Designing a minibinder against a DUF551 domain-containing protein

The target is a DUF551 domain-containing protein from Streptomycetaceae.

Target sequence: MVALQTSVTWVDVRERFPEIGMPVAAAITGRYPAEGDDGDRASGEEFWLVRPMYYTDWYETRDGVTHHHCFVDSDEVVRFPYDRDSDDSVTHWAELPTLPGMETHFLGGQDVEPALRRAWQKPAGA

Starting binder sequence: ERIFEFEVAHELRLNGRRIGILVIRYRIIVDGDRSTLTAEPVGADVDDDDEELFRFLLERFMRQR

This is the structural model for those sequences.
């Protein structure tokens, strides 16, 4: 069944962060190191991709490291806005449509797999 | 020209009360300056007491085209 179809509005994270905990489509960009050229001019091949993430002011990884003002995905991968010290970073985000009038929160980490298993046993359109 | 697909599990709340979990499959198509998205509900885990409300809201969501 074809569901909602709409256009996507990308928001630059430098202009506005999403609400904390809200699921978003995160635009992730980075640059591979250039071979034979140390990449001082960012000559390596750029890449970008889109993944579901949420923004938070605080996030503690399983090994006890605390991060601030970051994006986190369902695999607990942490990414930062425009982070030059990282292989990639989040530059833009877009809202992900959900049921109108409801607050939504991203389920991540250890809660994800059990929730998906239960949800797949109860089709939403049934 | 680029297509991204993924599923997101949402914990849904209404006025602070947890309704349940809704899993939506998203497909985002990025073509030059334009990006479009489709959203397809693919699963849900909602308490029996809230199932009628959930189904009503889901039907309204599916009609917003």
């Amino acid at each position: 069944m074809v569901a909602l179809q709409t256009s996507v509005t990308w928001v630059d994270v430098r202009e506005r962060f999403p609400e904390i905990g809200m699921p978003v489509a995160a635009a992730i960009t980075g640059r591979y190191p250039a071979e034979g050229d140390d990449g001082d001019r960012a000559s390596g091949e750029e890449f970008w991709l889109v993944r579901p993430m949420y923004y938070t002011d605080w996030y503690e990884t399983r090994d006890g490291v605390t991060h601030h003002h970051c994006f986190v995905d369902s695999d607990e991968v942490v990414r930062f806005p425009y982070d030059r010290d990282s292989d990639d970073s989040v530059t833009h985000w877009a809202e992900l449509p959900t049921l109108p009038g409801m607050e939504t929160h991203f389920l991540g980490g250890q809660d994800v797999e059990p929730a998906l298993r239960r949800a797949w046993q109860k089709p939403a359109g049934a | 020209e680029r297509i991204f697909e993924f599923e997101v599990a949402h914990e849904l709340r209404l006025n602070g009360r947890r309704i349940g979990i809704l899993v939506i499959r998203y497909r985002i198509i990025v073509d030059g300056d334009r990006s479009t998205l489709t959203a397809e509900p693919v699963g849900a885990d909602v308490d029996d007491d809230d199932e009628e409300l959930f189904r009503f809201l889901l039907e309204r969501f599916m009609r917003q085209r």

All structures, and all verdicts on whether an edit strengthens, weakens or maintains binding, are computed rather than measured.

Q: Met62, in the binder's helix, rests against the target's Met1 and Ala3. What does M62N do?

A: The edit is predicted to be tolerated, and the parent sequence, meaning the best design so far, stays the same. Asn62 has no lasting target contact, while binder Glu7 picks up target Trp120. The methionine's contacts appear dispensable.

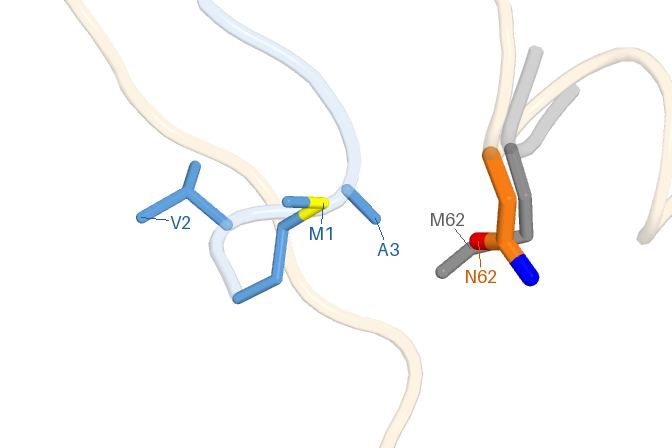
M62N beside target Met1, Val2 and Ala3, with the old side chain gray, the new one orange and target residues blue. Each close-up shows one of several predicted models, with close polar atoms joined by dashes; the text goes by what most predictions agree on, which may be fewer bonds.

Q: His10, on the binder's first strand, lies against target Pro23, Thr98 and Thr104. How does H10Y fare?

A: It is predicted to be advantageous and joins the parent sequence. Tyr10 keeps those partners and adds target Phe106, although binder Ile24 eases away from target Thr98 and binder Arg18 nears the like-charged target Arg118. The larger aromatic ring probably fills this partly nonpolar patch more completely.

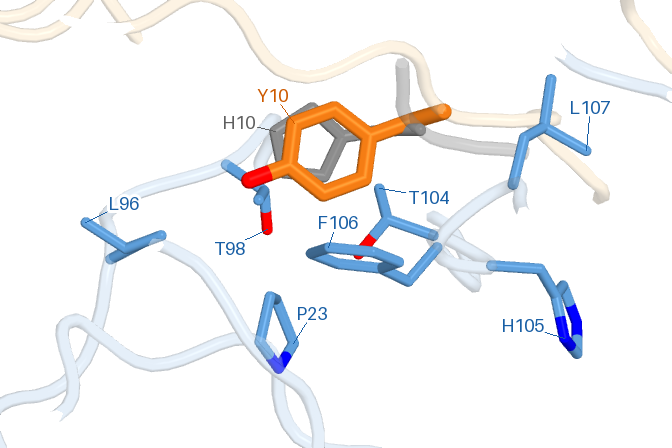
H10Y among target Pro23, Thr98, Thr104 and Phe106.

Q: Gln64, in the binder's tail, touches target Leu4. What follows from Q64L?

A: Leucine is predicted to be tolerated but is not carried forward. It only grazes target Leu4 and Pro100, while binder Glu7 meets target Trp120. A greasier side chain presumably offers little when so little of it is buried.

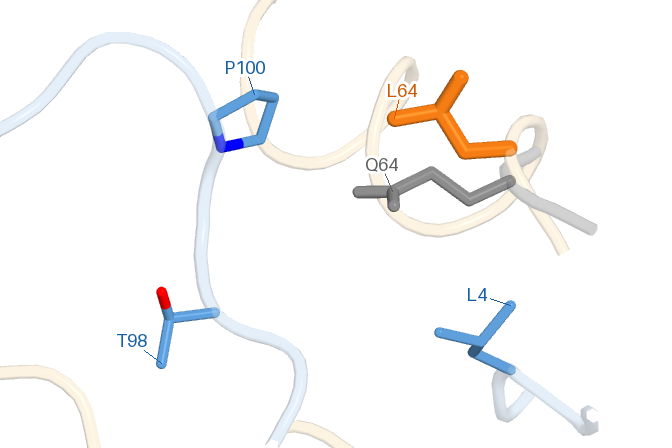
Q64L near target Leu4, Thr98 and Pro100.

Q: Binder Ala9 touches target Leu107 and shares a backbone hydrogen bond with it, while binder Tyr10 contacts target Pro23, Thr98, Thr104 and Phe106. What is the effect of A9G/Y10K?

A: The pair is predicted to be damaging and is dropped. Gly9 keeps the hydrogen bond but loses the packing. Lys10 bonds to the backbone of target Pro97 yet gives up Thr98 and Phe106. Lost nonpolar contact and a more flexible strand could both contribute, and the trial cannot separate them.

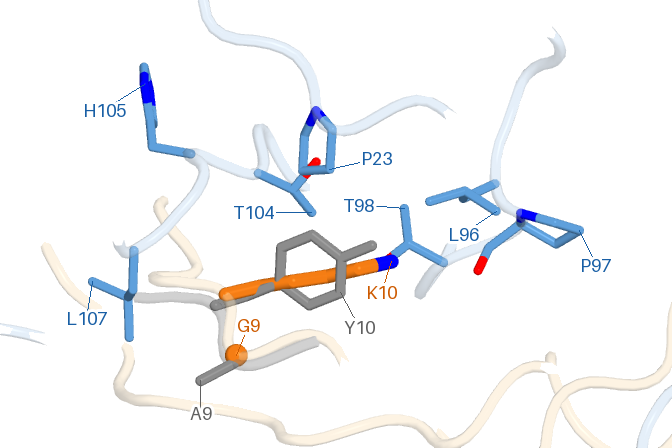
A9G/Y10K with target Pro23, Pro97, Thr104 and Leu107.

Q: On the binder's second strand, Ile24 brushes target Pro97 and Thr98, while Tyr26 lies on target Leu96 and Pro97 and hydrogen-bonds to the latter's backbone. What happens with I24M/Y26W?

A: These edits are predicted to be damaging, so the parent sequence stands. Met24 finds no steady partner, and Trp26 keeps the packing without the hydrogen bond. Several other contacts shift, with binder Tyr10 leaving target Thr98. Losing the tyrosine hydroxyl is a plausible cause, though neither edit is tested alone.

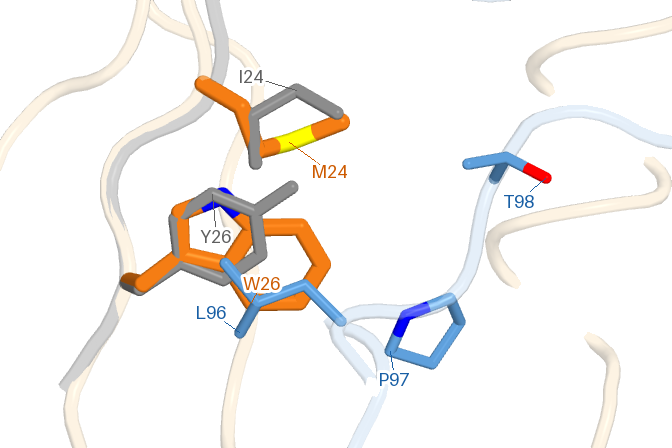
I24M/Y26W beside target Leu96, Pro97 and Thr98.

Q: Binder Gln64 still sits against target Leu4. How does Q64M compare?

A: Methionine is predicted to be tolerated, and the parent sequence keeps glutamine. Met64 contacts target Pro100 instead, and binder Ala44 gains a backbone hydrogen bond with target Ala119. Trading one peripheral contact for another seems to make little difference.

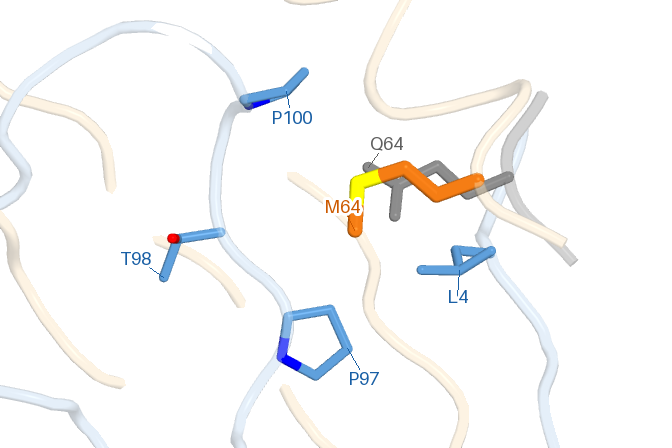
Q64M near target Leu4 and Pro100.

Q: Early in the binder's first strand, Arg2 touches target Trp48 and hydrogen-bonds to its backbone, while Phe4 covers target Trp48, Leu49 and Val50. What does R2N/F4W do?

A: The combination is predicted to be tolerated and is not adopted. Asn2 stays against target Trp48 without the hydrogen bond, and Trp4 covers the same residues as phenylalanine. Either aromatic ring may be enough for this hydrophobic stretch.

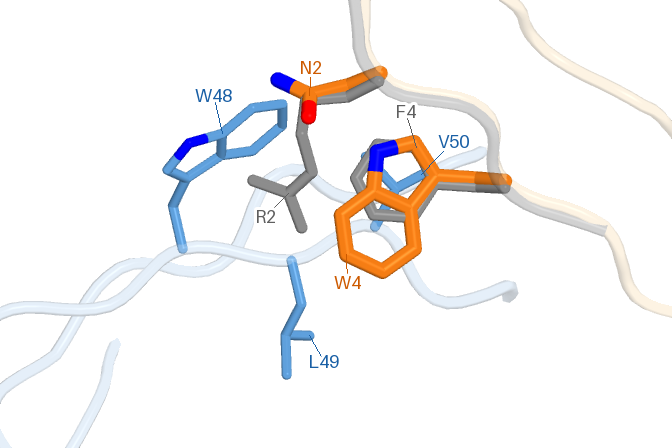
R2N/F4W alongside target Trp48, Leu49 and Val50.

Q: Binder Leu12, on the first strand, contacts target Met102 and Thr104, and binder Ala39, on the third, pairs its backbone with target Leu4. What comes of L12M/A39G?

A: The edits are predicted to be tolerated, leaving the parent sequence unchanged. Gly39 preserves the pairing, which needs no side chain, while Met12 only skims target Leu99, Glu103 and Thr104. Binder Tyr10 and Ile19 lose some packing, but new contacts, including binder Ile28 against target Trp10, may compensate.

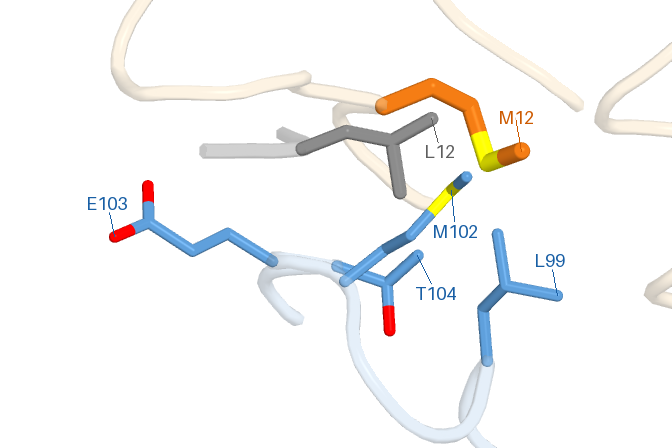
L12M with target Leu99, Met102, Glu103 and Thr104.

Q: Binder Glu11, on the first strand, makes a backbone hydrogen bond with target His105 and leans on target Leu107. What is expected of E11Q?

A: Glutamine is predicted to be tolerated, and glutamate stays in the parent sequence. Gln11 makes the same contacts, suggesting that the negative charge matters little here.

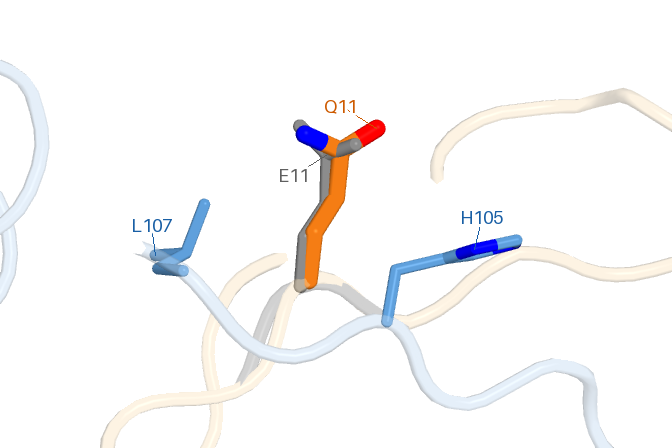
E11Q beside target His105 and Leu107.

Q: Binder Val8 sits against target Pro52 and Phe106, and binder Glu11, on the same strand, engages target His105 and Leu107. How does V8L/E11H fare?

A: This trial is predicted to be damaging, and both edits are discarded. The new residues keep the old partners, so their own contacts do not explain the result. Nearby, binder Leu12 loses target Thr104 and binder Arg13 loses target His105, hinting that one or both bulkier side chains unsettle the strand.

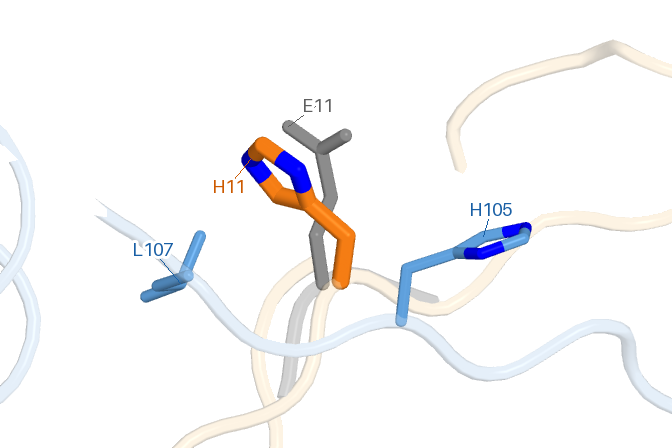
E11H next to target His105 and Leu107.

Q: Arg65, at the binder's C-terminus, makes only glancing contact with target Leu4, Gln5 and Thr6. What does R65Y do?

A: The swap is predicted to be tolerated but is not kept. Tyr65 settles against target Leu4, though a chain end may be too mobile for that contact to add much.

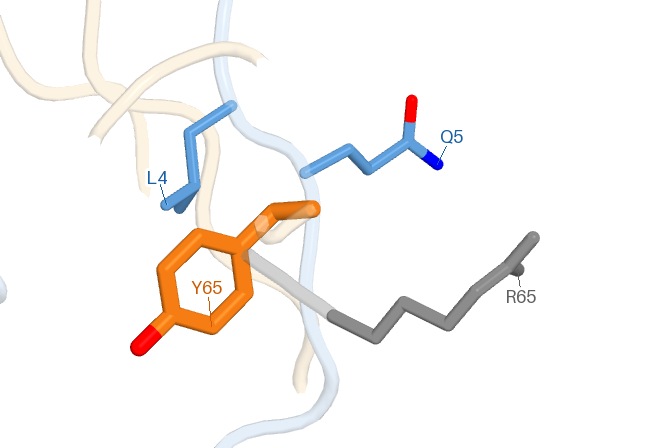
R65Y near target Leu4 and Gln5.

Q: Val42, on the binder's third strand, has no consistent target partner. What happens with V42I?

A: Isoleucine is predicted to be tolerated, and the parent sequence retains valine. Ile42 just reaches target Pro123 and Ala124, so the added carbon probably buries little surface.

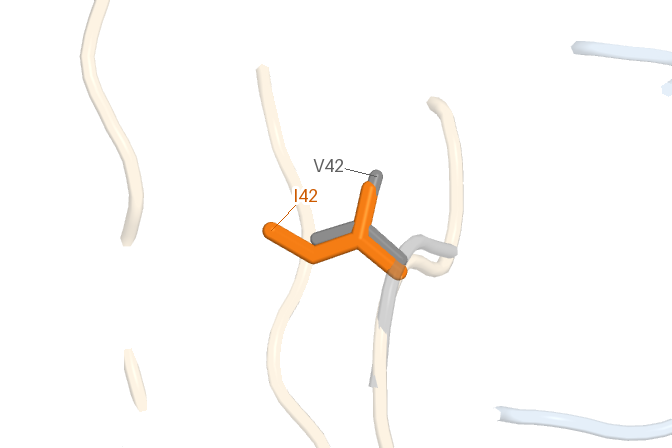
V42I, with no target residue close enough to be drawn.

Q: Binder Leu12 touches target Met102 and Thr104, and Leu57, in the binder's helix, also touches Met102. What is the effect of L12N/L57F?

A: Together they are predicted to be tolerated, and neither is carried forward. Asn12 stays against target Met102 and hydrogen-bonds to Thr104, while Phe57 contacts target Gly101 and Met102. The polar bond and broader ring may make up for the lost leucine packing.

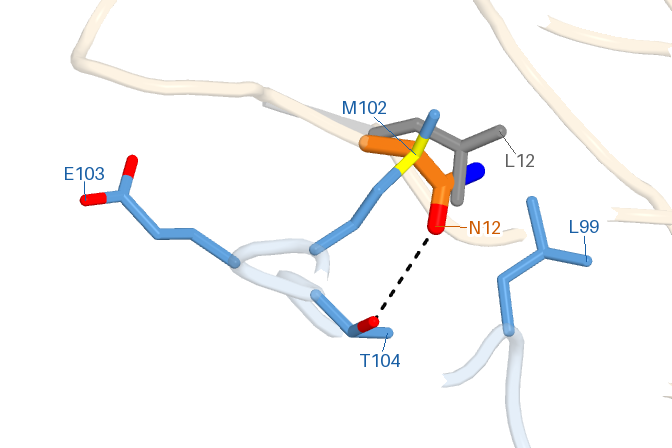
L12N among target Leu99, Met102, Glu103 and Thr104.

Q: Binder Arg13, on the first strand, pairs its backbone with target Glu103 and lies against both Glu103 and His105, while binder Leu57 contacts target Met102. What follows from R13E/L57A?

A: The pair is predicted to be advantageous, and both edits enter the parent sequence. Glu13 keeps the backbone pairing and His105 packing, and adds a hydrogen bond to that histidine. Ala57 contacts target Leu99, and binder Arg60 reaches target Pro100. The new bond, a reseated helix or both may outweigh the repulsion between Glu13 and nearby target Glu103.

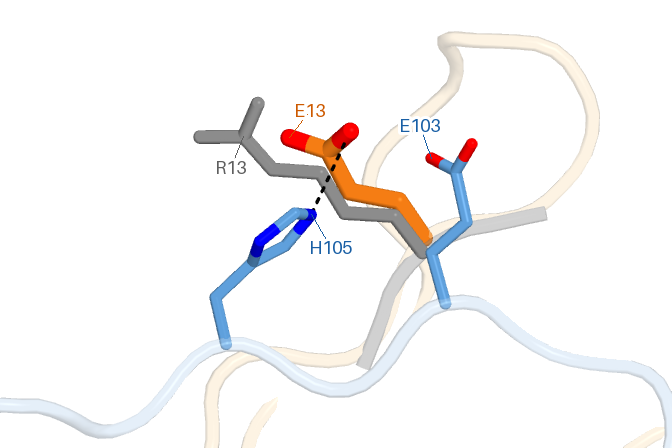
R13E beside target Glu103 and His105.

Q: Binder Glu11 has its backbone bond to target His105 and its contact with Leu107, and Arg60, in the binder's helix, rests on target Pro100. How does E11P/R60K fare?

A: It is predicted to be severely damaging and is rejected. Pro11 still touches target Leu107, but the backbone bond is gone, and Lys60 has no stable partner. Binder Phe6, Tyr10 and Leu12 lose target Arg51, Phe106 and Thr104, respectively. Proline lacks an amide hydrogen and fits strands poorly, making it the likelier cause, although R60K may contribute.

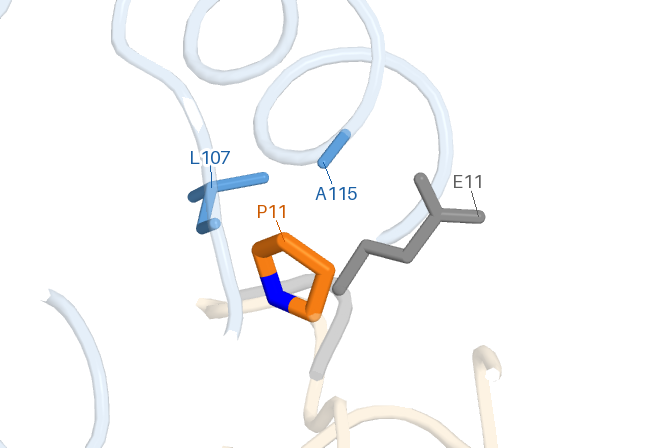
E11P near target Leu107 and Ala115, with the old binder superimposed on the new pose.

Q: Val23, on the binder's second strand, contacts target Leu116 and Ala119, and Phe61, in its helix, nestles among target Leu4, Pro97, Thr98, Leu99 and Pro100. What does V23R/F61Y do?

A: The edits are predicted to be damaging, so the parent sequence is retained. Arg23 merely brushes target Leu116 and Trp120, and Tyr61 holds only target Pro100 and Gly101. Binder Leu53 and Arg60 also lose contacts. Each edit puts a polar group into largely nonpolar surroundings, so either could be responsible.

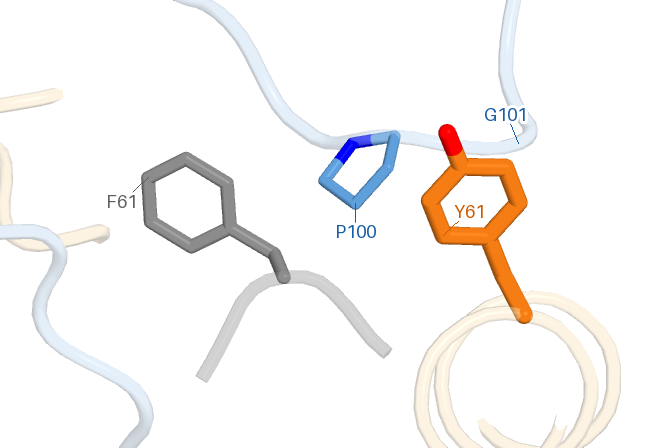
F61Y near target Pro100 and Gly101, with the old binder overlaid on the new pose.

Q: Gly43, on the binder's third strand, lightly touches target Ala119, Lys122, Pro123 and Ala124, while binder Met62 now lies on target Val2 and Ala3. What comes of G43A/M62L?

A: This combination is predicted to be advantageous and is kept. Ala43 fits against target Ala119 and Trp120, and Leu62 retains the methionine's partners. Target Ala119 trades binder Val23 for Asp45, and binder Ile21 gains target Ala115. The added methyl group may improve the fit against the target's helix, but its effect is not isolated from that of M62L.

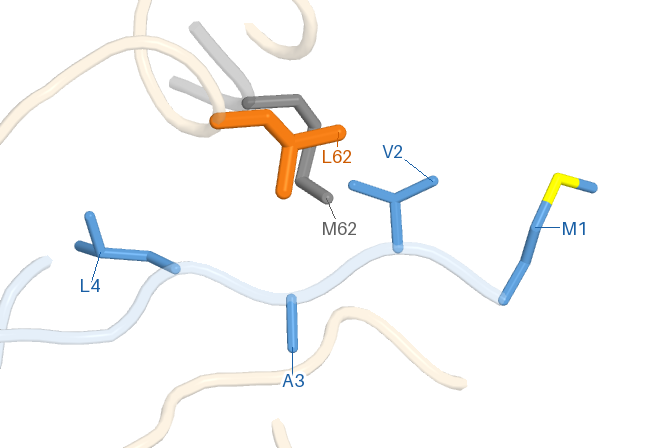
M62L with target Met1, Val2, Ala3 and Leu4.

The best design overall carries H10Y/R13E/G43A/L57A/M62L, a set predicted to be strongly advantageous relative to the start, and its interface is modelled with confidence.

Final binder sequence: ERIFEFEVAYELELNGRRIGILVIRYRIIVDGDRSTLTAEPVAADVDDDDEELFRFALERFLRQR

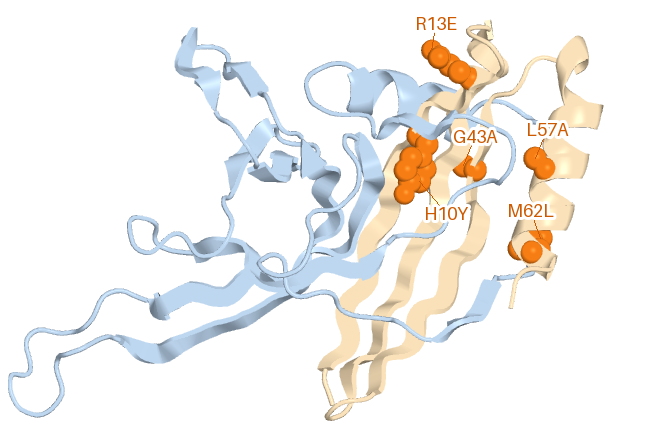
The final complex, with the target pale blue, the binder pale orange and side chains that differ from the start as orange spheres.

The predictions favor a binder that pairs backbones with this target, through binder positions 9, 11 and 13 along target Leu107, His105 and Glu103, and positions 35, 37 and 39 along target Val8, Thr6 and Leu4. Tyrosine at binder position 10, reaching target Phe106, is the only gain traced to a single edit. Glutamate at 13, bonding to target His105, is favored together with alanine at 57, as is alanine at 43, against the target's helix, together with leucine at 62.

The favored design also keeps aromatic side chains on the target's nonpolar patches: binder Phe4 and Phe6 around target Val50, binder Tyr26 with its hydrogen bond to target Pro97, and binder Phe61 against target Leu4 and Pro97 to Leu99. Compact nonpolar residues remain at binder positions 8, 9 and 23, whereas positions 2, 12, 42, 57, 62, 64 and 65 appear more forgiving.

Above all, the predictions argue against interrupting the paired strand, as proline at binder position 11 appears to do. On the evidence of combined edits, they also discourage stripping nonpolar contact from positions 9 and 10, adding bulk at 8 and 11, removing the hydrogen bond at 26, and placing charged or polar groups at 23 and 61.